One arginine sets the character of this site. It projects from a helix on the target, a long, positively charged side chain with neighbours that can also form hydrogen bonds, and much of the starting binder was arranged around it. The target was a protein VAC14 homolog from Mesangiospermae, the large group that holds most flowering plants, and the sequence may be only one domain of it. The binder was a nanobody, a single antibody domain that meets its target mainly through three loops, CDR1, CDR2 and CDR3.

The target sequence was: MADALSVIPAAVLRNLSDKLYEKRKNAALEVEGIVKQLAAAGDHDKITAVIKLLTTEFTYSPQSNHRKGGLIGLAAATVGLTTEAAQHLEVSFCI

The starting nanobody was: QVQLVESGGGLVQPGRSLRLSCAASGYTVSEYSHAWYRQAPGKQRELVASIYRRGSTAYADSVKGRFTISRDNGKNTVYLQMNSLKPEDTAVYYCNVDDLDYWGQGTQVTVSS

The predicted pose of the binder on its target:
């Protein structure tokens, strides 16, 4: 069972929907780091759970600050995945 | 118009349980995210638990496994079940509804021998 809430601190999730952009941005950077660690560990179930949480509770929320946080949170998650994807792409070109 | 009333606090011995209630009026609890915060004397207010619109929950590390946030949409009420209470849990506990930025007056929880 994958549980995004076990890998993202509650305070980080609370800040992701804060009215202040600076707090939302800093929370998204924390999400980026967490997803990078999950990607390096190959924990795809937890990555999937993080994406599902961000989409369902944030991006598709009727609440404006949740939507803003979800969009930058998903962008940050994509950045966190990029290092692992780049390594796989680089290996493929060498083969 | 929006009102949050916390209740259920009290004095209890370590290891015991309490359930806090946050009765909401003026809005529908299931449409918003809610959180419990606490503030101990001389300390800053800290997040304890959150519940989101679709039911996802999150907890501070210090209470994970011991506290459970929940809600009863029929009673328009949010709860905090606090098990295995420790002296460190002594604080005033506040209920908050996220995007409306409303707070209750707080309920005192004291854990002492």
């Amino acid at each position: 069972m994958a549980d995004a809430l076990s890998v993202i601190p509650a305070a980080v999730l609370r800040n992701l929907s804060d009215k202040l952009y600076e707090k939302r941005k800093n929370a998204a950077l924390e999400v980026e780091g967490i997803v990078k660690q999950l990607a390096a560990a190959g924990d795809h179930d937890k990555i999937t759970a993080v994406i599902k949480l961000l989409t369902t509770e944030f991006t598709y929320s009727p609440q404006s600050n949740h939507r803003k946080g979800g969009l930058i949170g998903l962008a940050a998650a994509t950045v966190g995945l990029t290092t692992e994807a780049a390594q796989h792409l680089e290996v493929s070109f060498c083969i | 118009q929006v009102q949050l009333v916390e209740s259920g606090g009290g004095l209890v011995q370590p290891g015991r349980s309490l359930r806090l209630s946050c009765a909401a009026s003026g809005y529908t609890v299931s449409e918003y995210s809610h959180a419990w915060y606490r503030q101990a004397p001389g300390k800053q207010r800290e997040l304890v638990a959150s519940i989101y619109r679709r039911g996802s929950t999150a907890y501070a590390d210090s209470v994970k496994g011991r506290f459970t946030i929940s809600r009863d949409n029929g009673k328009n009420t949010v709860y905090l079940q606090m098990n295995s209470l420790k002296p460190e849990d002594t604080a005033v506990y506040y209920c908050n509804v996220d995007d409306l930025d409303y707070w209750g007056q707080g309920t005192q929880v004291t854990v002492s021998s």

Residues were numbered straight along each chain, not by an antibody scheme. Every structure here was computed, and every outcome is a forecast of how binding would shift, not a laboratory measurement.

The arginine was the target's R14. In the starting model, the binder's D98, in CDR3, formed a salt bridge with it, while Y37 and N96 made hydrogen bonds to it and L47 lay against it. A second anchor was the target's E57, met by the CDR2 residues Y52, R54 and S56. Between them ran a polar stretch, Q63 to H66, reached by Y32 and D99. Each mutant was compared with the running best, which at first was this starting design.

The first mutant carried D to N at position 99, in CDR3. The aspartate had rested against the target's Q63 and hydrogen-bonded to H66. The substitution was predicted to diminish binding, by a plain margin. The model offered no trustworthy placement for the mutant, so no new contacts could be read. Asparagine is nearly the same size as aspartate but uncharged, so the lost negative charge was the likely reason. The running best stayed as it was.

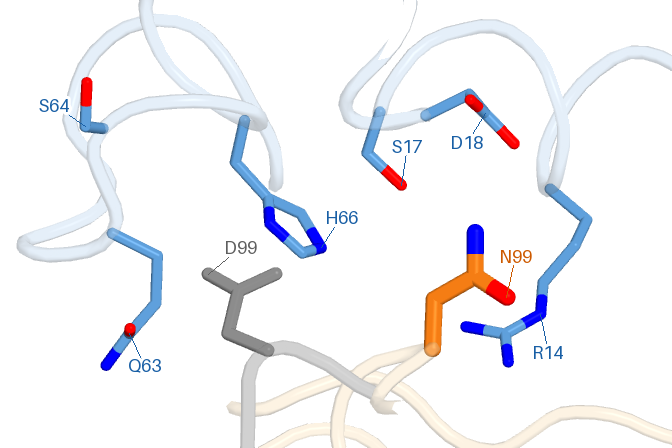
D to N at position 99 is laid onto the earlier design's pose, with the old side chain gray, the new one orange, and target residues including R14, Q63 and H66 blue. Dashes in these pictures mark polar contacts in a single prediction; the description keeps to bonds found in a majority of the models.

The next mutant changed the same residue, D to Y at position 99, giving up the same contacts with Q63 and H66. Binding was predicted to drop sharply, and the running best was kept. Again the pose could not be relied on. Tyrosine removes the charge and also brings a much larger ring, which probably suited this polar spot even less than asparagine did.

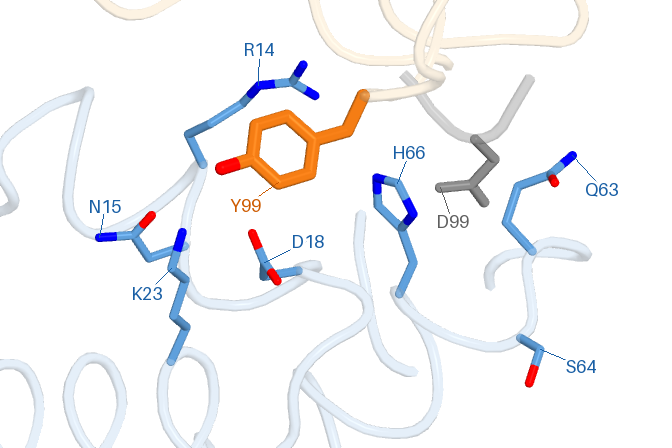
D to Y at position 99 is laid onto the earlier design's pose, near the target's R14, Q63, S64 and H66.

Attention then moved to CDR2, with Y to H at position 52. The tyrosine had lain against the target's E57 and F58. This substitution was predicted to diminish binding severely, so the running best did not change. No dependable pose came with it. Histidine is still aromatic, but its ring is smaller and more polar, and a loss of broad ring surface against F58 was a reasonable inference.

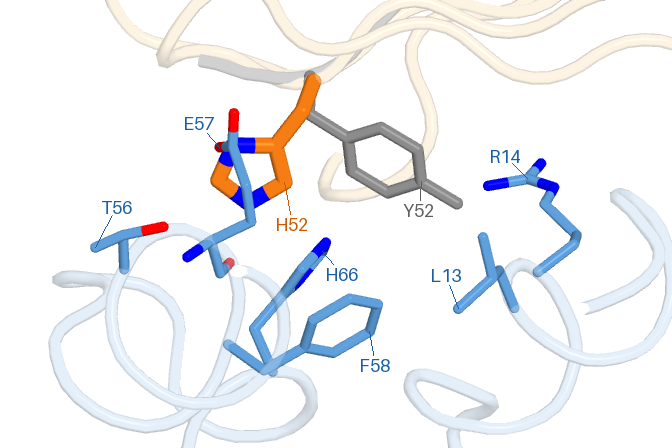
Y to H at position 52 is laid onto the earlier design's pose, with the target's R14, E57, F58 and H66 drawn.

Another mutant had D to I at position 98, the CDR3 residue facing the arginine. The aspartate had packed against R14, formed the salt bridge with it, and hydrogen-bonded to S17 and H66. Predicted binding fell a long way, and the running best stood. The mutant's own contacts remained unknown for want of a believable pose. Isoleucine is nonpolar and uncharged, so it can offer neither a salt bridge nor a side-chain hydrogen bond, which probably left R14 without its partner.

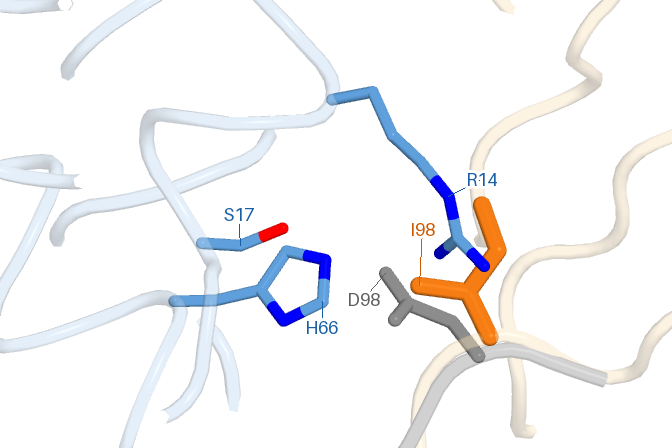
D to I at position 98 is laid onto the earlier design's pose, with the target's R14, S17 and H66 drawn.

Position 52 came up once more, now with Y to S. The residue being replaced was the same tyrosine that covered the target's E57 and F58. The mutant was predicted to bind far more weakly, and the running best carried on. The model could not place it with any certainty. Serine is small and has no ring, so the likely cause was the loss of most of the surface that tyrosine had supplied.

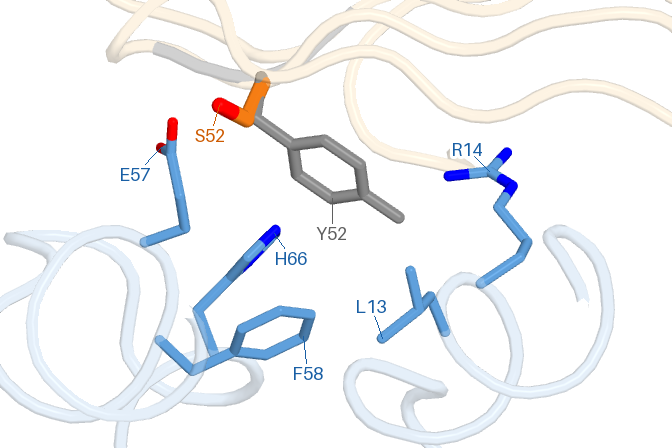
Y to S at position 52 is laid onto the earlier design's pose, beside the target's R14, E57, F58 and H66.

The following mutant combined two substitutions in CDR2, Y to D at position 52 and Y to W at position 59. Y52 had its usual place against E57 and F58, whereas Y59 only grazed the target's A10. Together they were predicted to diminish binding greatly, and neither was carried forward. Without a reliable pose, the two effects could not be separated. Loss of the ring at position 52 may have mattered, since the single substitutions there also did badly, but the share due to position 59 is unknown.

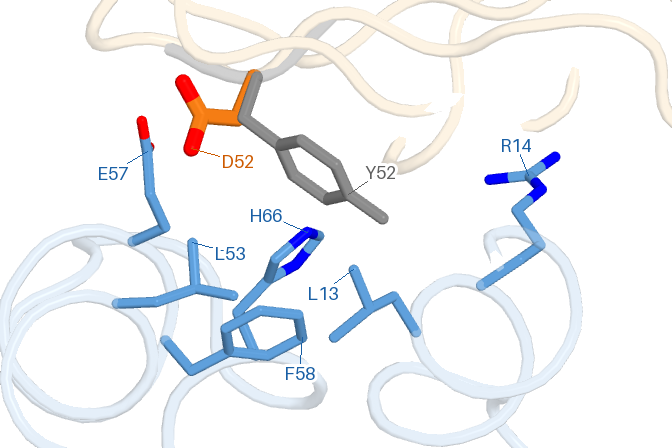
Y to D at position 52 is laid onto the earlier design's pose, with target residues including R14, E57 and F58 drawn.

Next came S to T at position 56, also in CDR2. The serine had packed against the target's E57 and hydrogen-bonded to it through both its backbone and its side chain. The substitution was predicted to boost binding by a large margin, and the mutant became the running best. Threonine kept both hydrogen bonds and also touched L5. Elsewhere, S33 gained a hydrogen bond to H66, A35 came to rest on R14, and the side chain of Y52 hydrogen-bonded to R14's backbone. Threonine is serine plus a methyl group, and that small nonpolar addition probably suited L5 while the hydroxyl still served E57.

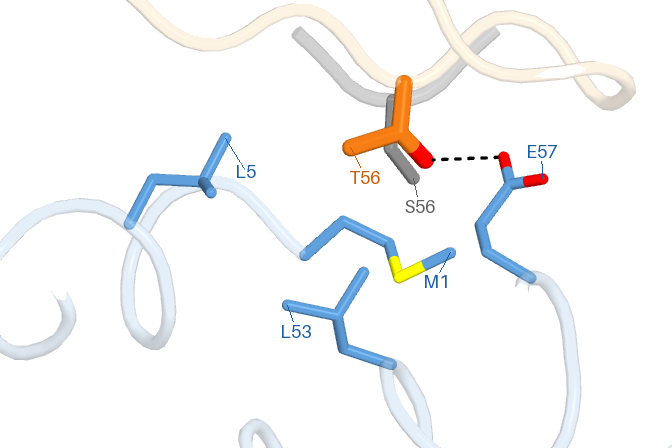
S to T at position 56 is shown with the target's M1, L5, L53 and E57.

On this new background, a mutant took D to N at position 98. The aspartate now packed against R14 and H66, kept its salt bridge with R14, and hydrogen-bonded to S17. Binding was predicted to fall steeply, and the running best held. No pose was firm enough to show what asparagine did. Because asparagine matches aspartate closely in size, the missing charge opposite R14 was the simplest explanation, and it fits the isoleucine result too.

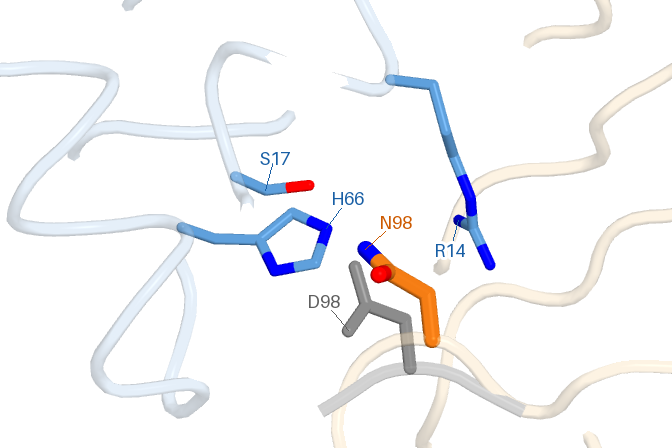
D to N at position 98 is laid onto the earlier design's pose, with the target's R14, S17 and H66 drawn.

A further mutant had D to T at position 99. In the running best this aspartate packed against the target's Q63 and N65, and its side chain hydrogen-bonded to H66 and to the backbone of S64 and N65. The change was predicted to diminish binding heavily, so it was dropped. This time the model did give a pose. Threonine held on to Q63 alone, by packing and a hydrogen bond. Y32 lost its packing on Q63, and S33 lost hydrogen bonds to R14 and H66. New hydrogen bonds from D98 to H66 and from the binder's K64 to the backbone of the target's S6 did not make up for this. Threonine is uncharged, and that probably cost it most of the aspartate's polar partners.

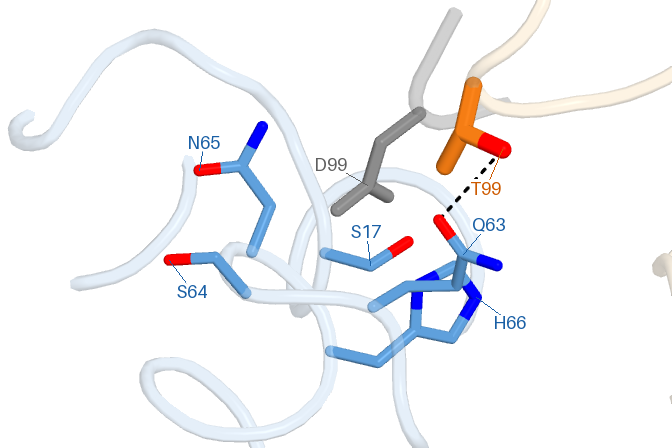
D to T at position 99 is shown with the target's S17, Q63, S64, N65 and H66.

Then Y to R was tried at position 52. By now the tyrosine packed against E57, F58 and H66, and its side chain hydrogen-bonded to the backbone of R14. The mutant was predicted to lose a great deal of binding, and the running best remained. Its pose was too uncertain to interpret. Arginine is long and could in principle pair with E57, but it has no aromatic ring, and that lack is shared with the serine and aspartate versions.

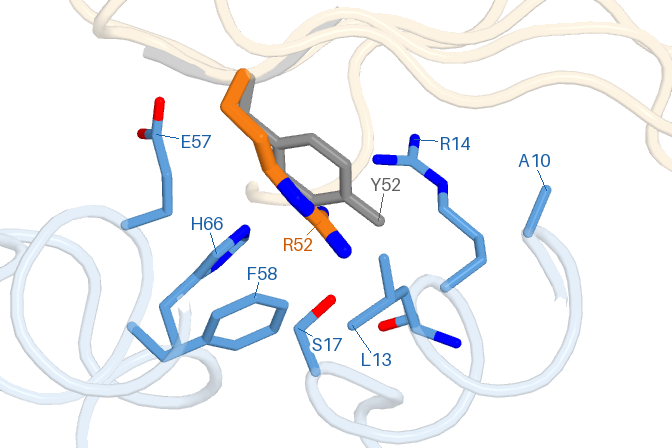
Y to R at position 52 is laid onto the earlier design's pose, with target residues including R14, E57, F58 and H66 drawn.

A milder change followed, G to A at position 55 in CDR2. The glycine had made only marginal contact with the target's E57. Predicted binding was essentially unchanged, and the running best was retained. Alanine met E57 just as lightly, although Y52 lost its hydrogen bond to the backbone of R14. One extra methyl group at the margin of the contact probably had little to gain or to disturb.

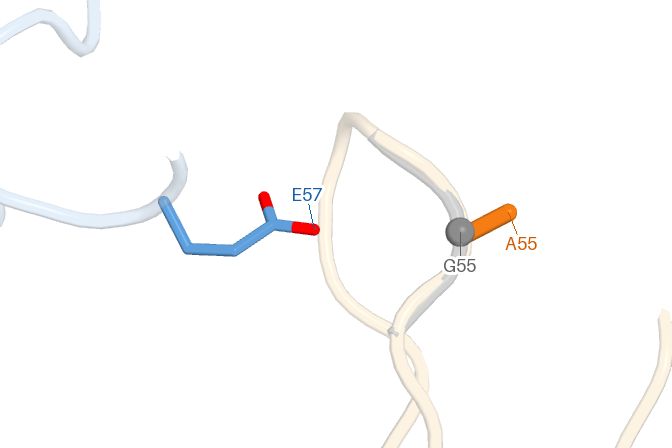
G to A at position 55 is shown with the target's E57.

The next mutant placed a large residue where a small one had been, A to Y at position 58, near the end of CDR2. The alanine had sat against the target's A10. This was predicted to diminish binding strongly, and the running best was unchanged. The modelled placement could not be trusted. A tyrosine is far bulkier than an alanine, so crowding against this part of the helix was the likely trouble.

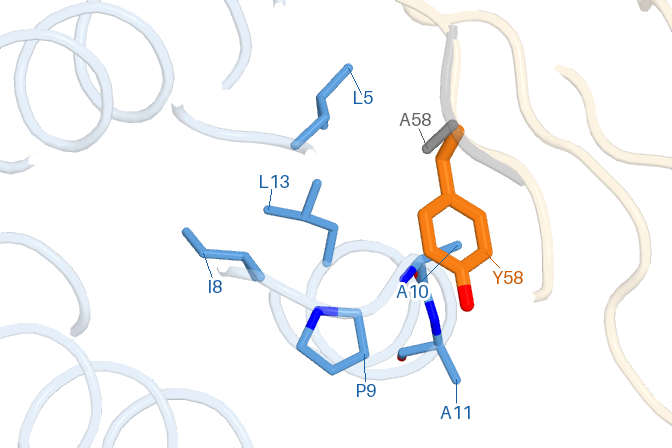
A to Y at position 58 is laid onto the earlier design's pose, with target residues including L5, P9, A10 and L13 drawn.

Two substitutions then arrived together, A to Q at position 35 in CDR1 and R to K at position 53 in CDR2. A35 had rested on R14. R53 had packed against the target's P62 and made a backbone hydrogen bond to E57. The pair was predicted to weaken binding severely, and neither was kept. There was no sound pose to examine, and nothing in the contacts says which substitution did the harm.

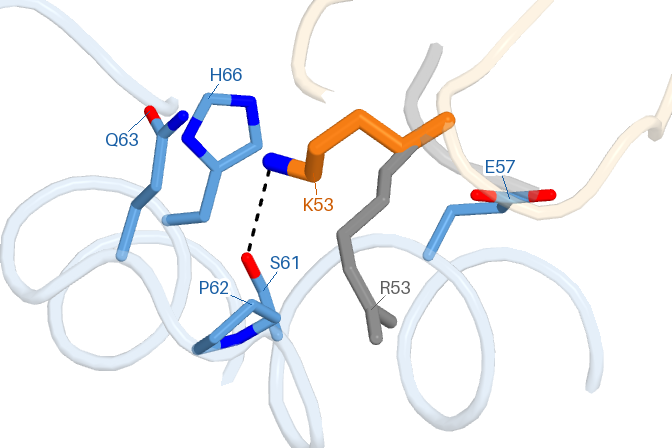
R to K at position 53 is shown with the target's E57, S61, P62, Q63 and H66.

Another pair lay in CDR1, E to G at position 31 and A to L at position 35. E31 had made no more than slight contact with the target's Q63, and A35 again rested on R14. Together they were predicted to boost binding, clearly though not dramatically, and both were carried forward. G31 stayed as marginal as E31 had been, and L35 still packed against R14. Some contacts disappeared: S33's hydrogen bond to R14, L47's packing on A11, and Y52's hydrogen bond to the backbone of R14. Leucine's larger nonpolar surface may have helped against the carbon chain of R14, but the pair was never split, so the credit stays shared.

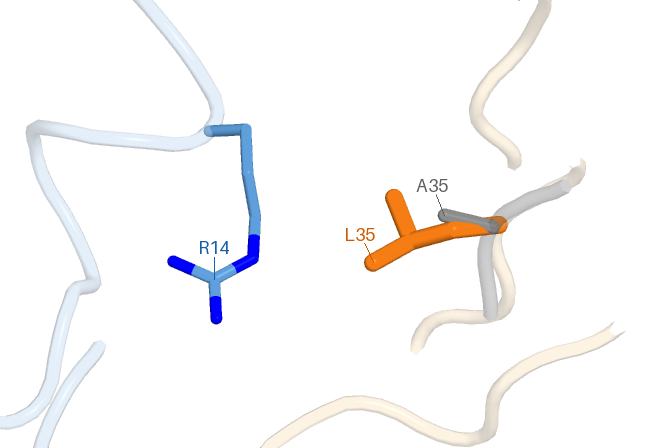
A to L at position 35 is shown with the target's R14.

Position 56 was revisited with T to M. The threonine packed against the target's L5, L53 and E57, and hydrogen-bonded to E57 through backbone and side chain alike. The mutant was predicted to bind less well, by a plain margin, and the running best stayed in place. Methionine kept the packing and the backbone hydrogen bond, but not the side-chain one. It has no hydroxyl group, and the loss of that bond to E57 was the probable reason.

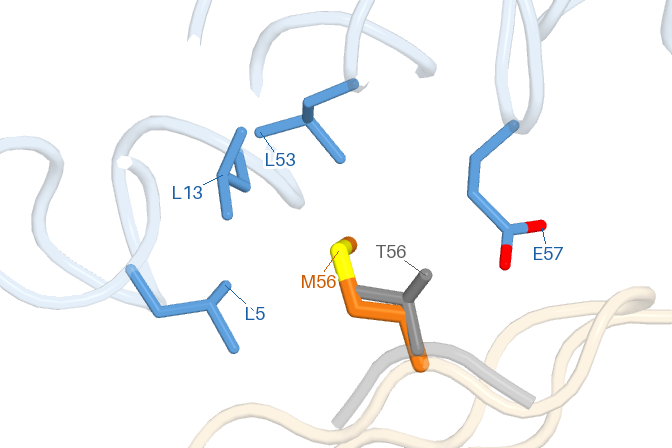
T to M at position 56 is shown with the target's L5, L13, L53 and E57.

Then came R to F at position 53. The arginine had packed against P62 and made its backbone hydrogen bond to E57. The substitution was predicted to boost binding, again plainly, and the mutant became the running best. Phenylalanine kept the backbone hydrogen bond and spread its contacts over E57, Y60, S61 and P62. A flat aromatic ring probably suited the proline and tyrosine better than a charged chain did.

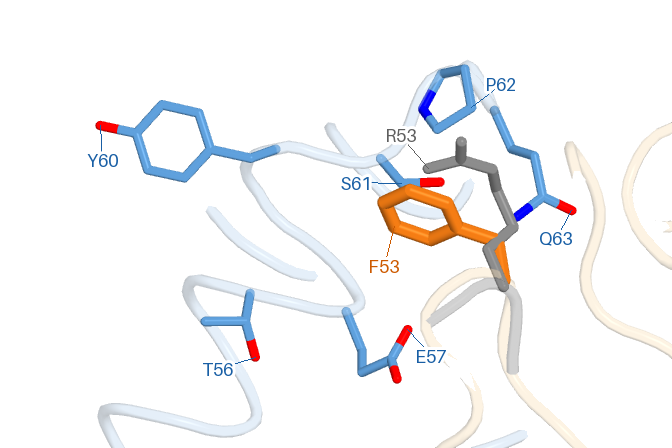
R to F at position 53 is shown with target residues including E57, Y60, S61 and P62.

The threonine at position 56 was also replaced in a T to Y mutant. It packed against L53 and E57 at this stage, with both hydrogen bonds to E57 in place. The prediction showed no clear change in binding, so the running best was left alone. Tyrosine lost the side-chain hydrogen bond to E57, but gained one to the backbone of L5 and packed against L5, L13, L53 and E57. The new contacts may roughly have paid for the lost one.

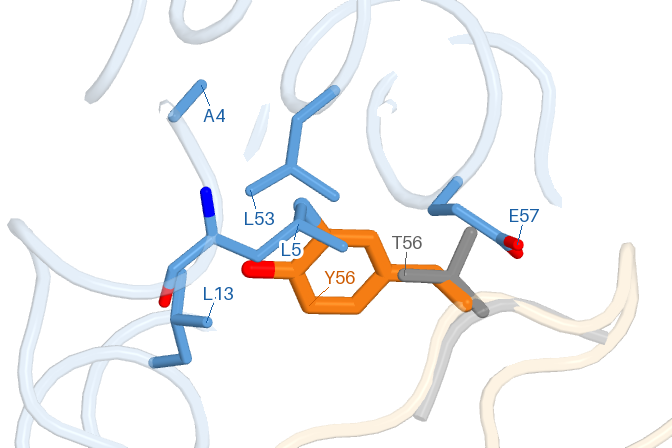
T to Y at position 56 is shown with the target's A4, L5, L13, L53 and E57.

One more mutant joined Y to F at position 32 with F to L at position 53. Y32 had packed against Q63, and F53 had its contacts with E57, Y60, S61 and P62 as well as the backbone hydrogen bond. The combination was predicted to diminish binding drastically, and the running best was not replaced. F32 hardly met Q63, while L53 kept the backbone hydrogen bond but packed only on P62. Leucine has no aromatic ring, which may explain the narrower contact at position 53, but the two losses came together and cannot be weighed apart.

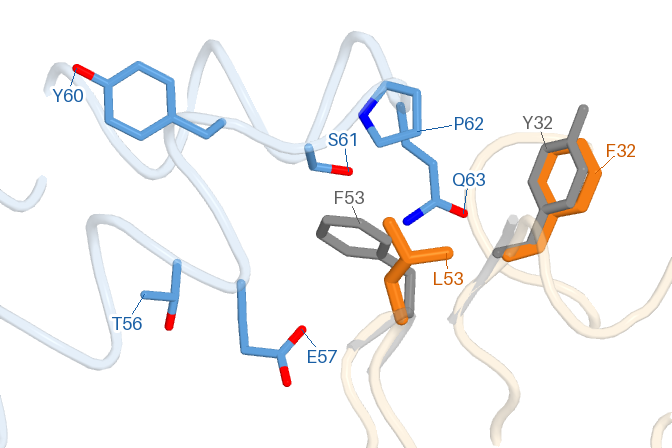
Y to F at position 32 and F to L at position 53 are shown with target residues including E57, Y60, P62 and Q63.

The overall best was therefore the mutant that brought in F53, carrying G31, L35, F53 and T56 in place of the original E, A, R and S. It was predicted to bind far better than the starting design.

Its sequence was: QVQLVESGGGLVQPGRSLRLSCAASGYTVSGYSHLWYRQAPGKQRELVASIYFRGTTAYADSVKGRFTISRDNGKNTVYLQMNSLKPEDTAVYYCNVDDLDYWGQGTQVTVSS

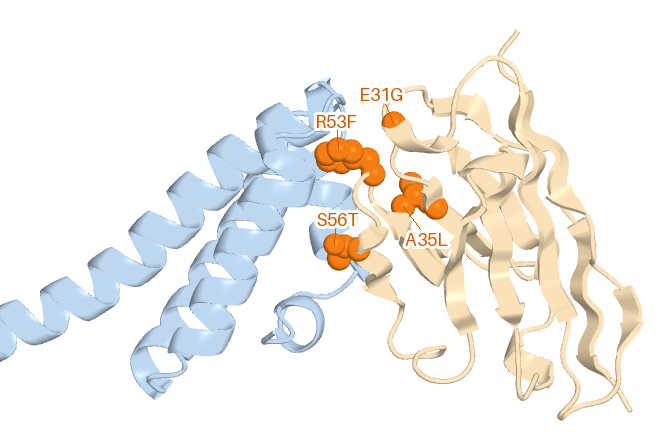
The whole final complex is shown with the target in pale blue, the binder in pale orange, and the side chains that differ from the start as orange spheres.

What, then, did this target want from a binder? The predictions favored a negative charge opposite R14, and aspartate at position 98 supplied it; neither asparagine nor isoleucine could stand in. They favored a second aspartate at position 99, facing the polar run from Q63 to H66, where asparagine, threonine and tyrosine all fell short. They favored tyrosine at position 52, against E57 and F58, since every replacement did badly, even histidine with its smaller ring.

At position 56, the best choice was a small side chain that could both hydrogen-bond to E57 and offer a little nonpolar surface. Threonine did this better than serine or methionine, and tyrosine about equalled it by a different set of contacts. At position 53, a broad aromatic residue beside Y60 and P62 was favored over arginine, while leucine looked poorer only in company with a change at position 32. Leucine at position 35 appeared to suit R14, though it came with glycine at position 31, and glutamine at position 35 was tested only beside another change.

The things to avoid were neutralizing either CDR3 aspartate, giving up the ring at position 52, and putting a large side chain at position 58, where alanine sat close to A10. Position 55 accepted glycine or alanine equally. The tyrosine at position 32 is best left in place for now, because its contact with Q63 faded when it was changed, even if its own share of that loss was never isolated.